# Single-residue swaps in a minibinder against ribosomal protein S15

The binder covered a mostly helical surface of the 30S ribosomal protein S15, where leucine, alanine and tyrosine side chains lay among many lysines and arginines and a few acidic residues.

Target sequence: MATLYGRGKGKARSHPPKQEKPYWVKLSPKEVEEIVVKLAKEGMDSARIGLVLRDSYGIPSVKAITGKKIQKILAENNINVQSLELIALRKKAKALAKHLEKNKKDMTAKRGLQLTEEKIRRLEKYYARKKSKVSGISR

Starting binder, 66 residues: MSQKARDMIADYIEDALGDADMAMLTTDVYLDSGEMSARYALNRIDQFARDTMENLRLALETYEAN

Predicted starting complex, target first:
Amino acid sequence: MATLYGRGKGKARSHPPKQEKPYWVKLSPKEVEEIVVKLAKEGMDSARIGLVLRDSYGIPSVKAITGKKIQKILAENNINVQSLELIALRKKAKALAKHLEKNKKDMTAKRGLQLTEEKIRRLEKYYARKKSKVSGISR
Amino acid sequence: MSQKARDMIADYIEDALGDADMAMLTTDVYLDSGEMSARYALNRIDQFARDTMENLRLALETYEAN
């Protein structure tokens, strides 16, 4: 039987989670921008980057520190990121396709794959059109 | 109305339809997947809804000016 109160070495010290920097250490605007770029190069989209900065780096607002929204920082660095929606949809489509290779008569899964692929096409078309309008390449 | 004005209105409407479609798509992905937090999903849906309204407002302004 394990006890709730064990004999052992001193337990007076607090054990905070592992952290690379204390929250009270202020990051410069340039340092924040560099973290944003690093996370984006790892494949995160702007909304996820914002959450990671809040949760892991203690930065509640990138705009408050840098004066720029995350999307502007990424555009200045010529970084294109896939949205989390696209990543999730591609993952689902891949799983359904693999399932259907072994279960070709599963019509519910076949319908689910078709719907998922339609969503991917809609999302890709949307961002292709949006990118074209920002760059001015089309119209 | 000029063809240029009609083309501009059609573009605004197509953009609005795309933004609204993305709001629904993000909702579907959030409800179906654990890949997305509620805060992330709501922020994206809000932005898509605002973009939808802005594009519709621009379409209406273009129509009224021509």
């Amino acid at each position: 039987m394990a006890t709730l109160y064990g004999r052992g070495k001193g337990k007076a010290r607090s054990h905070p989670p592992k952290q690379e920097k204390p929250y009270w250490v202020k990051l410069s605007p340039k340092e924040v921008e560099e973290i944003v770029v690093k996370l984006a190069k790892e494949g995160m989209d702007s909304a996820r980057i914002g959450l990671v900065l809040r949760d892991s780096y203690g930065i509640p607002s990138v705009k408050a520190i840098t004066g720029k929204k995350i999307q502007k920082i990424l555009a200045e660095n010529n970084i294109n990121v896939q949205s989390l929606e696209l990543i999730a949809l591609r993952k689902k489509a891949k799983a359904l396709a693999k399932h259907l290779e072994k279960n070709k008569k599963d019509m519910t899964a076949k319908r689910g794959l078709q719907l998922t692929e339609e969503k991917i096409r809609r999302l890709e078309k949307y961002y292709a059109r949006k990118k074209s309008k920002v760059s001015g390449i089309s119209r | 109305m000029s063809q240029k004005a009609r083309d501009m209105i059609a573009d605004y409407i197509e953009d609005a339809l795309g933004d609204a479609d993305m709001a629904m798509l993000t909702t579907d992905v959030y409800l179906d997947s654990g890949e997305m937090s509620a805060r992330y999903a709501l922020n994206r849906i809000d932005q898509f809804a605002r973009d939808t309204m802005e594009n519709l407002r621009l379409a209406l302004e273009t129509y009224e000016a021509n």

All structures and outcomes described here were computed, and none was tested experimentally. Each candidate carried one swap, chosen by a script and made in the current lead, meaning the best design up to that point.

## D21L

Asp21, in helix 1 of the binder, formed a salt bridge with target Arg122. The predicted consequence of swapping it for leucine was weakened binding. Leu21 found no lasting contact, suggesting that a charge pair had been given up with no hydrophobic packing in return. The starting design remained the lead.

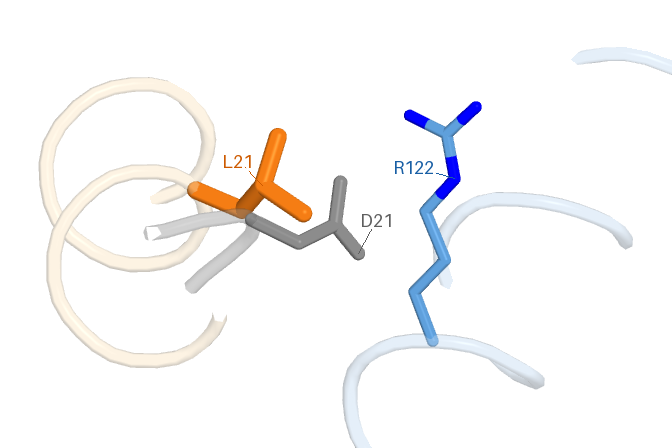
The D21L swap and target Arg122, with the old side chain in gray, the new one in orange and the target in blue. Each close-up shows one of several predicted models, with close polar atoms joined by dashes; the discussion ignores those that don't recur across predictions.

## M36F

Met36, in the binder's loop, rested against target Leu84 and Glu85. Relative to the current lead, M36F was predicted to be neutral for binding. Phenylalanine touched the same two residues, so either hydrophobic side chain appeared to serve. Elsewhere, binder Asp11 lost a backbone hydrogen bond to target Arg129. Methionine was kept.

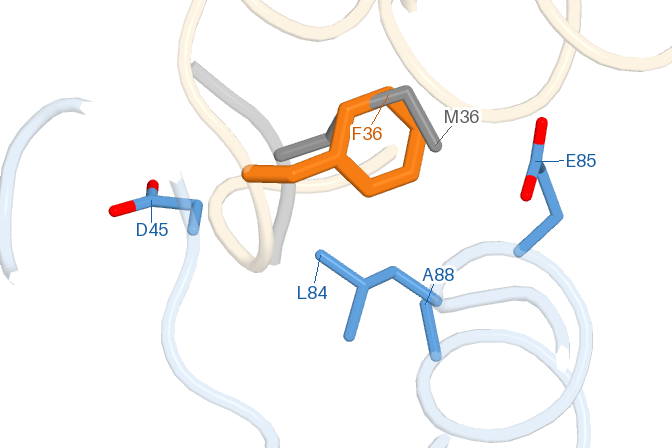
M36F with target Asp45, Leu84, Glu85 and Ala88, the old binder overlaid on the new pose.

## R44Q

Arg44, in binder helix 2, lay against target Glu85, formed a salt bridge with it and hydrogen-bonded to target Tyr127. Our model estimated that R44Q boosted binding. Gln44 hydrogen-bonded to Glu85 and packed against target Ala47, while binder Tyr40 gained contact with target Arg48. A shorter, neutral side chain may have suited this largely basic surface by engaging Glu85 without bringing more positive charge. This candidate became the current lead.

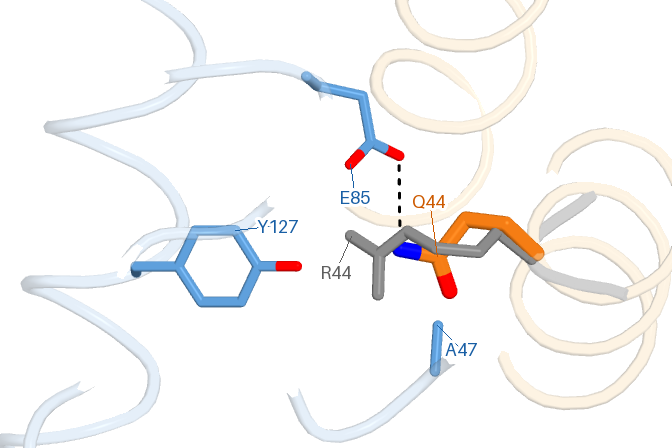
R44Q with target Ala47, Glu85 and Tyr127, the old binder overlaid on the new pose.

## T27S

Thr27, in binder helix 1, had no persistent contact with the target. Relative to the current lead, the T27S candidate was expected to bind about equally well. Serine also stayed clear of the target, so the missing methyl group probably mattered little to the interface. The swap was not carried forward.

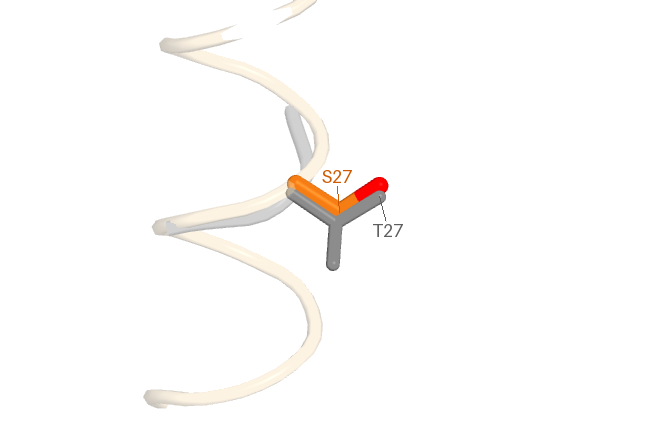
T27S, with no target residue near enough to be drawn.

## V29L

Val29, in binder helix 1, sat against target Glu85 and Leu89. The computed consequence of V29L was preserved binding, and valine stayed. Leucine kept both partners, but contacts changed around it. Binder Tyr40 gained packing with target Glu85, and binder Asn43 a hydrogen bond to target Arg54. Meanwhile, binder Met22 lost target Arg122, and Glu85 lost its packing with binder Leu25 and its hydrogen bond with binder Thr26. These gains and losses may have offset one another.

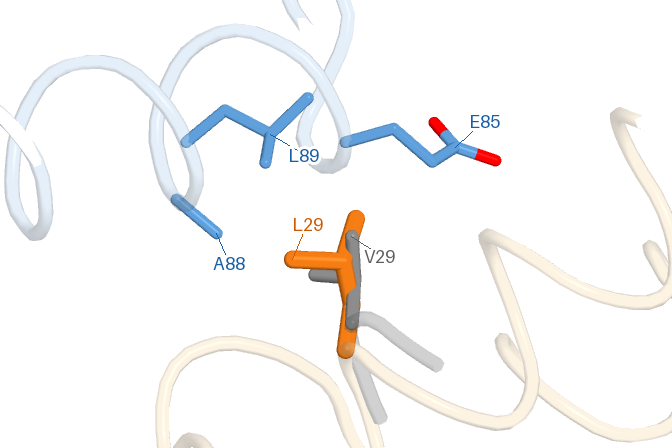
V29L with target Glu85, Ala88 and Leu89.

## F48M

Phe48, in binder helix 2, leaned on target Tyr126. F48M was modelled as likely detrimental to binding relative to the current lead, and was dropped. Methionine only grazed target Glu85 and Tyr126, suggesting that a flexible chain could not replace the broad aromatic face. Helix 2 picked up contacts at target Glu42 and Gly43, but losses elsewhere included the salt bridge from binder Asp28 to target Lys119.

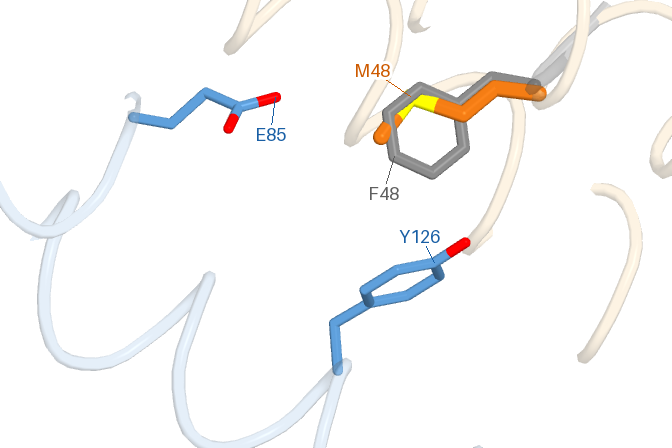
F48M with target Glu85 and Tyr126, the old binder overlaid on the new pose.

## E54D

Glu54, in binder helix 2, made a salt bridge with target Lys69, outside the main site. Our model estimated that E54D did not appreciably change binding. Aspartate, one methylene shorter, held no stable contact, which implied that this peripheral charge pair contributed little. Glutamate was retained.

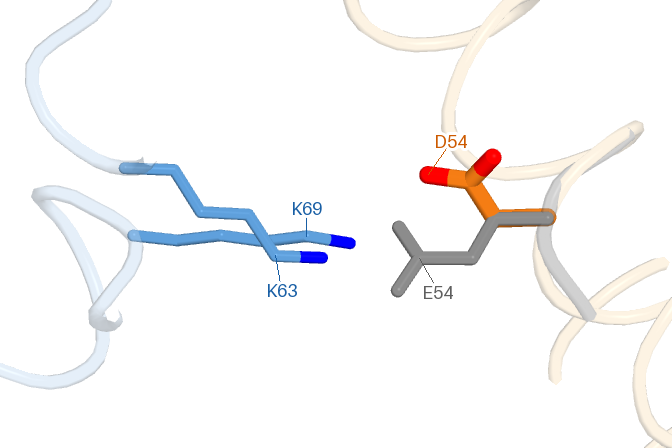
E54D with target Lys63 and Lys69.

## D15H

Asp15, in binder helix 1, formed salt bridges with target Arg129 and Lys133 and also packed against the lysine. The predicted consequence of D15H was weaker binding. Histidine touched only Arg129, and the binder shifted, gaining contacts at target Glu42 and Gly43 while its Asp11 lost hold of both basic residues. The carboxylate at position 15 probably helped to anchor this end of the helix, a role that a mostly neutral histidine could not fill. The lead was unchanged.

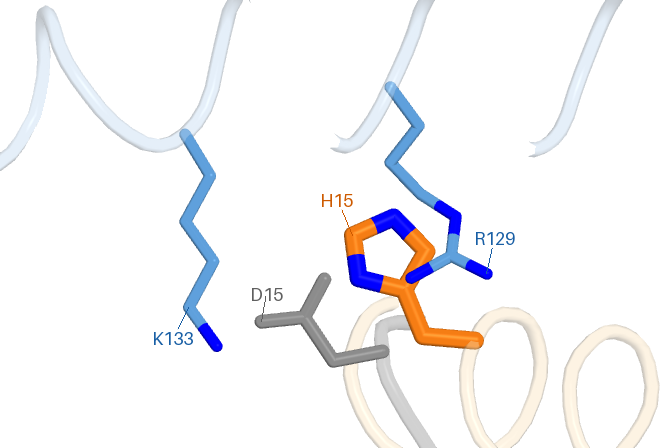
D15H with target Arg129 and Lys133.

## Y40H

Tyr40, in binder helix 2, nestled among target Asp45, Ala47, Arg48, Leu51 and Leu84, with hydrogen bonds to Asp45, Glu85 and the Leu84 backbone. Compared with the current lead, Y40H was predicted to be detrimental to binding. Only the packing against Leu84 survived. The smaller ring apparently could neither fill the site nor reach the tyrosine's polar partners, and tyrosine was kept.

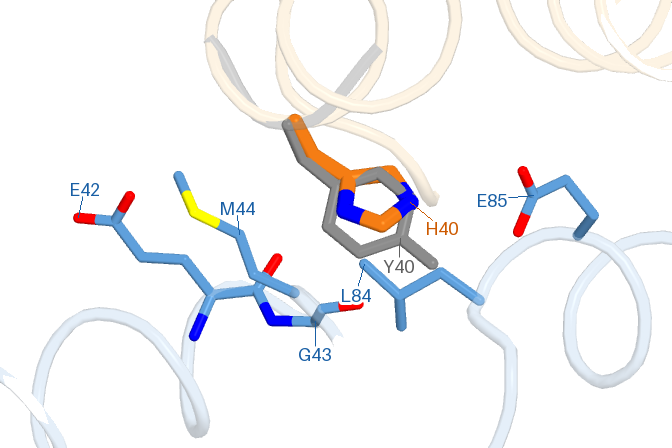
Y40H with target Glu42, Gly43, Met44, Leu84 and Glu85, the old binder overlaid on the new pose.

## E14I

Glu14, in binder helix 1, lay along target Arg129 and paired with its charge. Our model estimated that E14I left binding about the same. Isoleucine preserved the packing without the salt bridge, and binder Asp11 lost its backbone hydrogen bond to Arg129. The charge at position 14 may have been dispensable because binder Asp11 and Asp15 also paired with that arginine. The swap was not adopted.

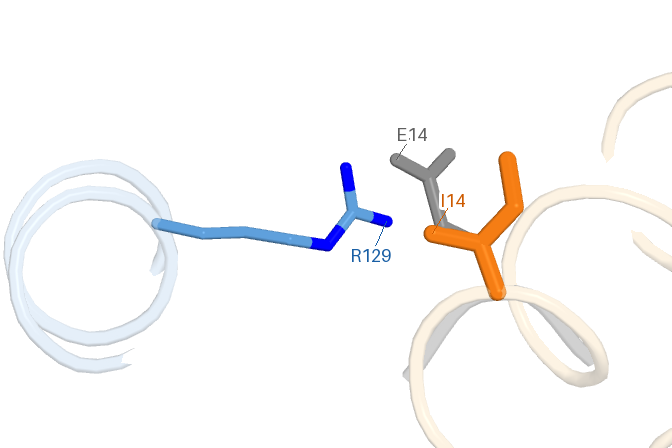
E14I with target Arg129.

## M22L

Met22, in binder helix 1, contacted target Arg122, Leu123 and Tyr126. Relative to the current lead, the M22L candidate was expected to bind worse, and it was set aside. Leucine kept Leu123 and Tyr126 but no longer reached Arg122. That contact had also vanished in the V29L candidate at no net cost, so its loss did not fully explain the result.

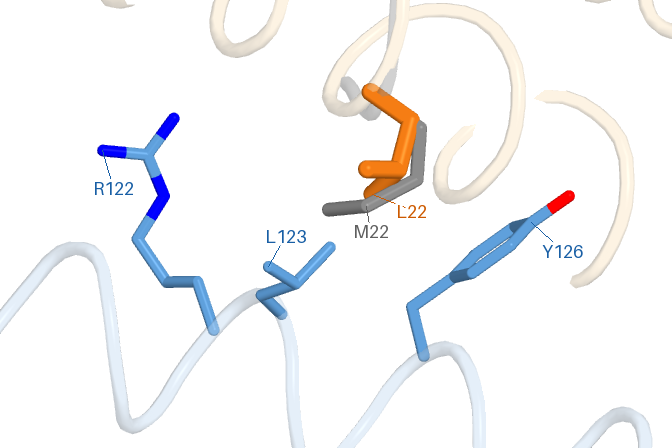
M22L with target Arg122, Leu123 and Tyr126.

## L25Y

Leu25, in binder helix 1, fitted among target Glu85, Lys119, Arg122 and Leu123. The modelled consequence of L25Y was weakened binding. Tyrosine retained Lys119 and Arg122 and hydrogen-bonded to the latter, but lost Glu85 and Leu123. Binder Met22 traded target Arg122 for Tyr127, and binder Phe48 came away from target Tyr126. The ring was probably too bulky for this site and disturbed the neighbouring packing. Leucine stayed.

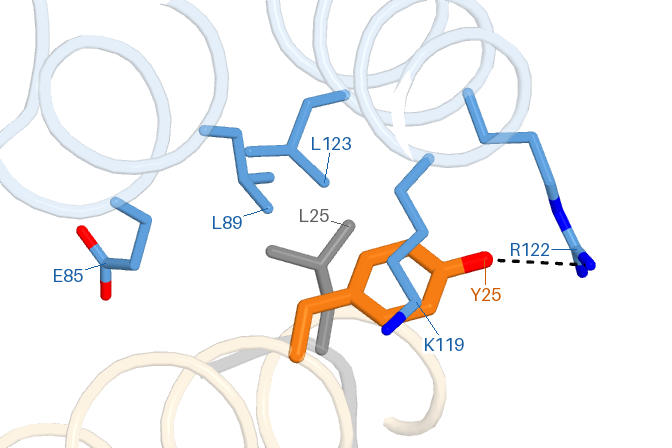
L25Y with target Glu85, Leu89, Lys119, Arg122 and Leu123.

## V29I

Binder Val29 still rested on target Glu85 and Leu89. V29I was computed as likely beneficial for binding relative to the current lead. Isoleucine kept both partners, and binder Tyr40 gained packing with Glu85. As with leucine, binder Leu25 lost its packing and Thr26 its hydrogen bond with Glu85, and binder Met22 lost target Arg122. The contacts therefore did not explain why the two isomers differed. Isoleucine may have fitted better by adding bulk while keeping valine's β-branched shape. This candidate, which also carried R44Q, became the current lead.

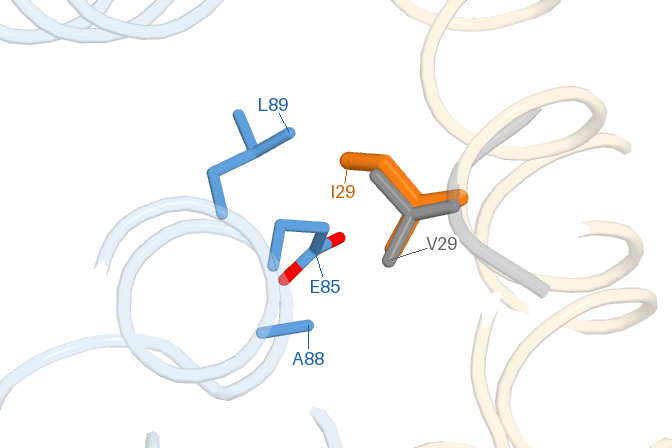
V29I with target Glu85, Ala88 and Leu89.

## M22I

In the new lead, binder Met22 touched target Leu123 and Tyr126. Our model estimated that M22I made little difference to binding, and methionine was retained. Isoleucine held both contacts, although binder Leu25 lost Leu123. Leucine at position 22 had reached the same partners yet fared worse, which could reflect either side-chain shape or the different lead in which it was tried.

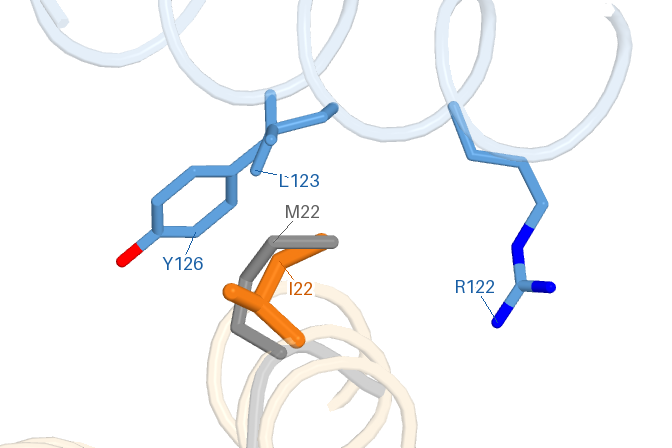
M22I with target Arg122, Leu123 and Tyr126.

## R39E

Arg39, in binder helix 2, lay on target Leu51 and formed a salt bridge with target Asp55, close to the positive charge of target Arg54. Relative to the current lead, the R39E candidate was predicted to bind worse. Glutamate lost both favorable contacts and sat near the like charge of Asp55 without pairing with Arg54. Local charge thus seemed to matter more than the target's overall basic character. Arginine was kept.

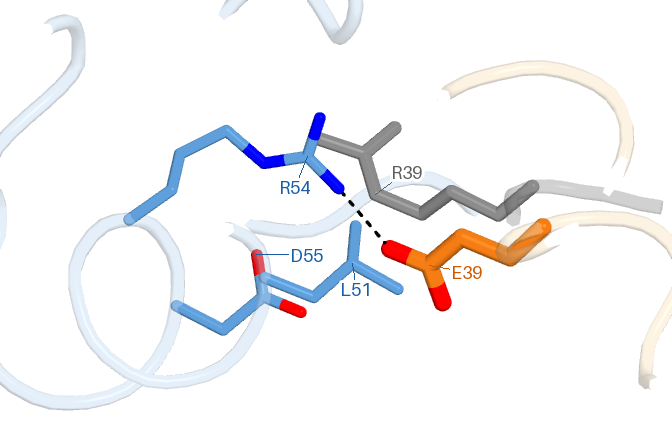
R39E with target Leu51, Arg54 and Asp55.

## D11K

Asp11, in binder helix 1, formed salt bridges with target Arg129 and Lys133, plus a backbone hydrogen bond to Arg129. The predicted consequence of D11K was greatly weakened binding. Lysine found no lasting partner and the binder shifted, separating its Glu14 from Arg129 and its Asp15 from Lys133. New contacts, including salt bridges from binder Asp19 to target Arg129 and binder Arg39 to target Glu42, did not compensate. The reversed charge was probably repelled by this basic patch, and the swap was discarded.

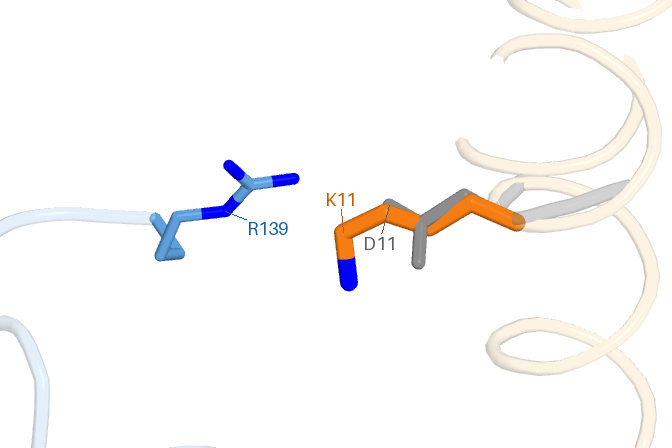
D11K with target Arg139, the old binder overlaid on the new pose.

## Final design

The best design combined R44Q and V29I and was predicted, with a confidently modelled interface, to bind far better than the starting binder.

Final sequence: MSQKARDMIADYIEDALGDADMAMLTTDIYLDSGEMSARYALNQIDQFARDTMENLRLALETYEAN

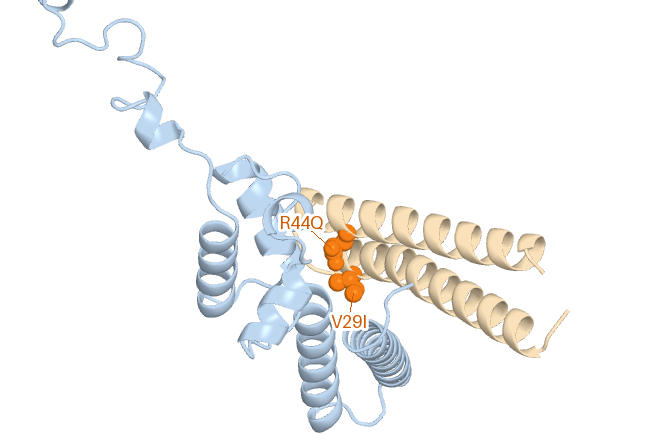
The final complex, with the target in pale blue, the binder in pale orange and the side chains changed by R44Q and V29I as orange spheres.

## What the predictions favored

The predictions favored acidic residues along binder helix 1: Asp11 and Asp15 facing target Arg129 and Lys133, and Asp21 facing target Arg122. Further along, they favored medium-sized hydrophobic side chains against target Leu89, Leu123 and Tyr126, namely methionine or isoleucine at binder position 22, leucine at 25 and isoleucine at 29.

On binder helix 2, the preferred residues were Arg39 opposite target Asp55, Tyr40 spanning target Asp45 and Leu84, neutral Gln44 beside target Glu85, and aromatic Phe48 against target Tyr126. Binder positions 14, 27, 36 and 54 each tolerated the one swap tried there.

The predictions argued against removing the charge at binder positions 15 or 21, replacing the aromatic residues at 40 or 48 with smaller side chains, and placing leucine at 22 or tyrosine at 25. They also disfavored reversing the charge at 39 and, most strongly, at 11.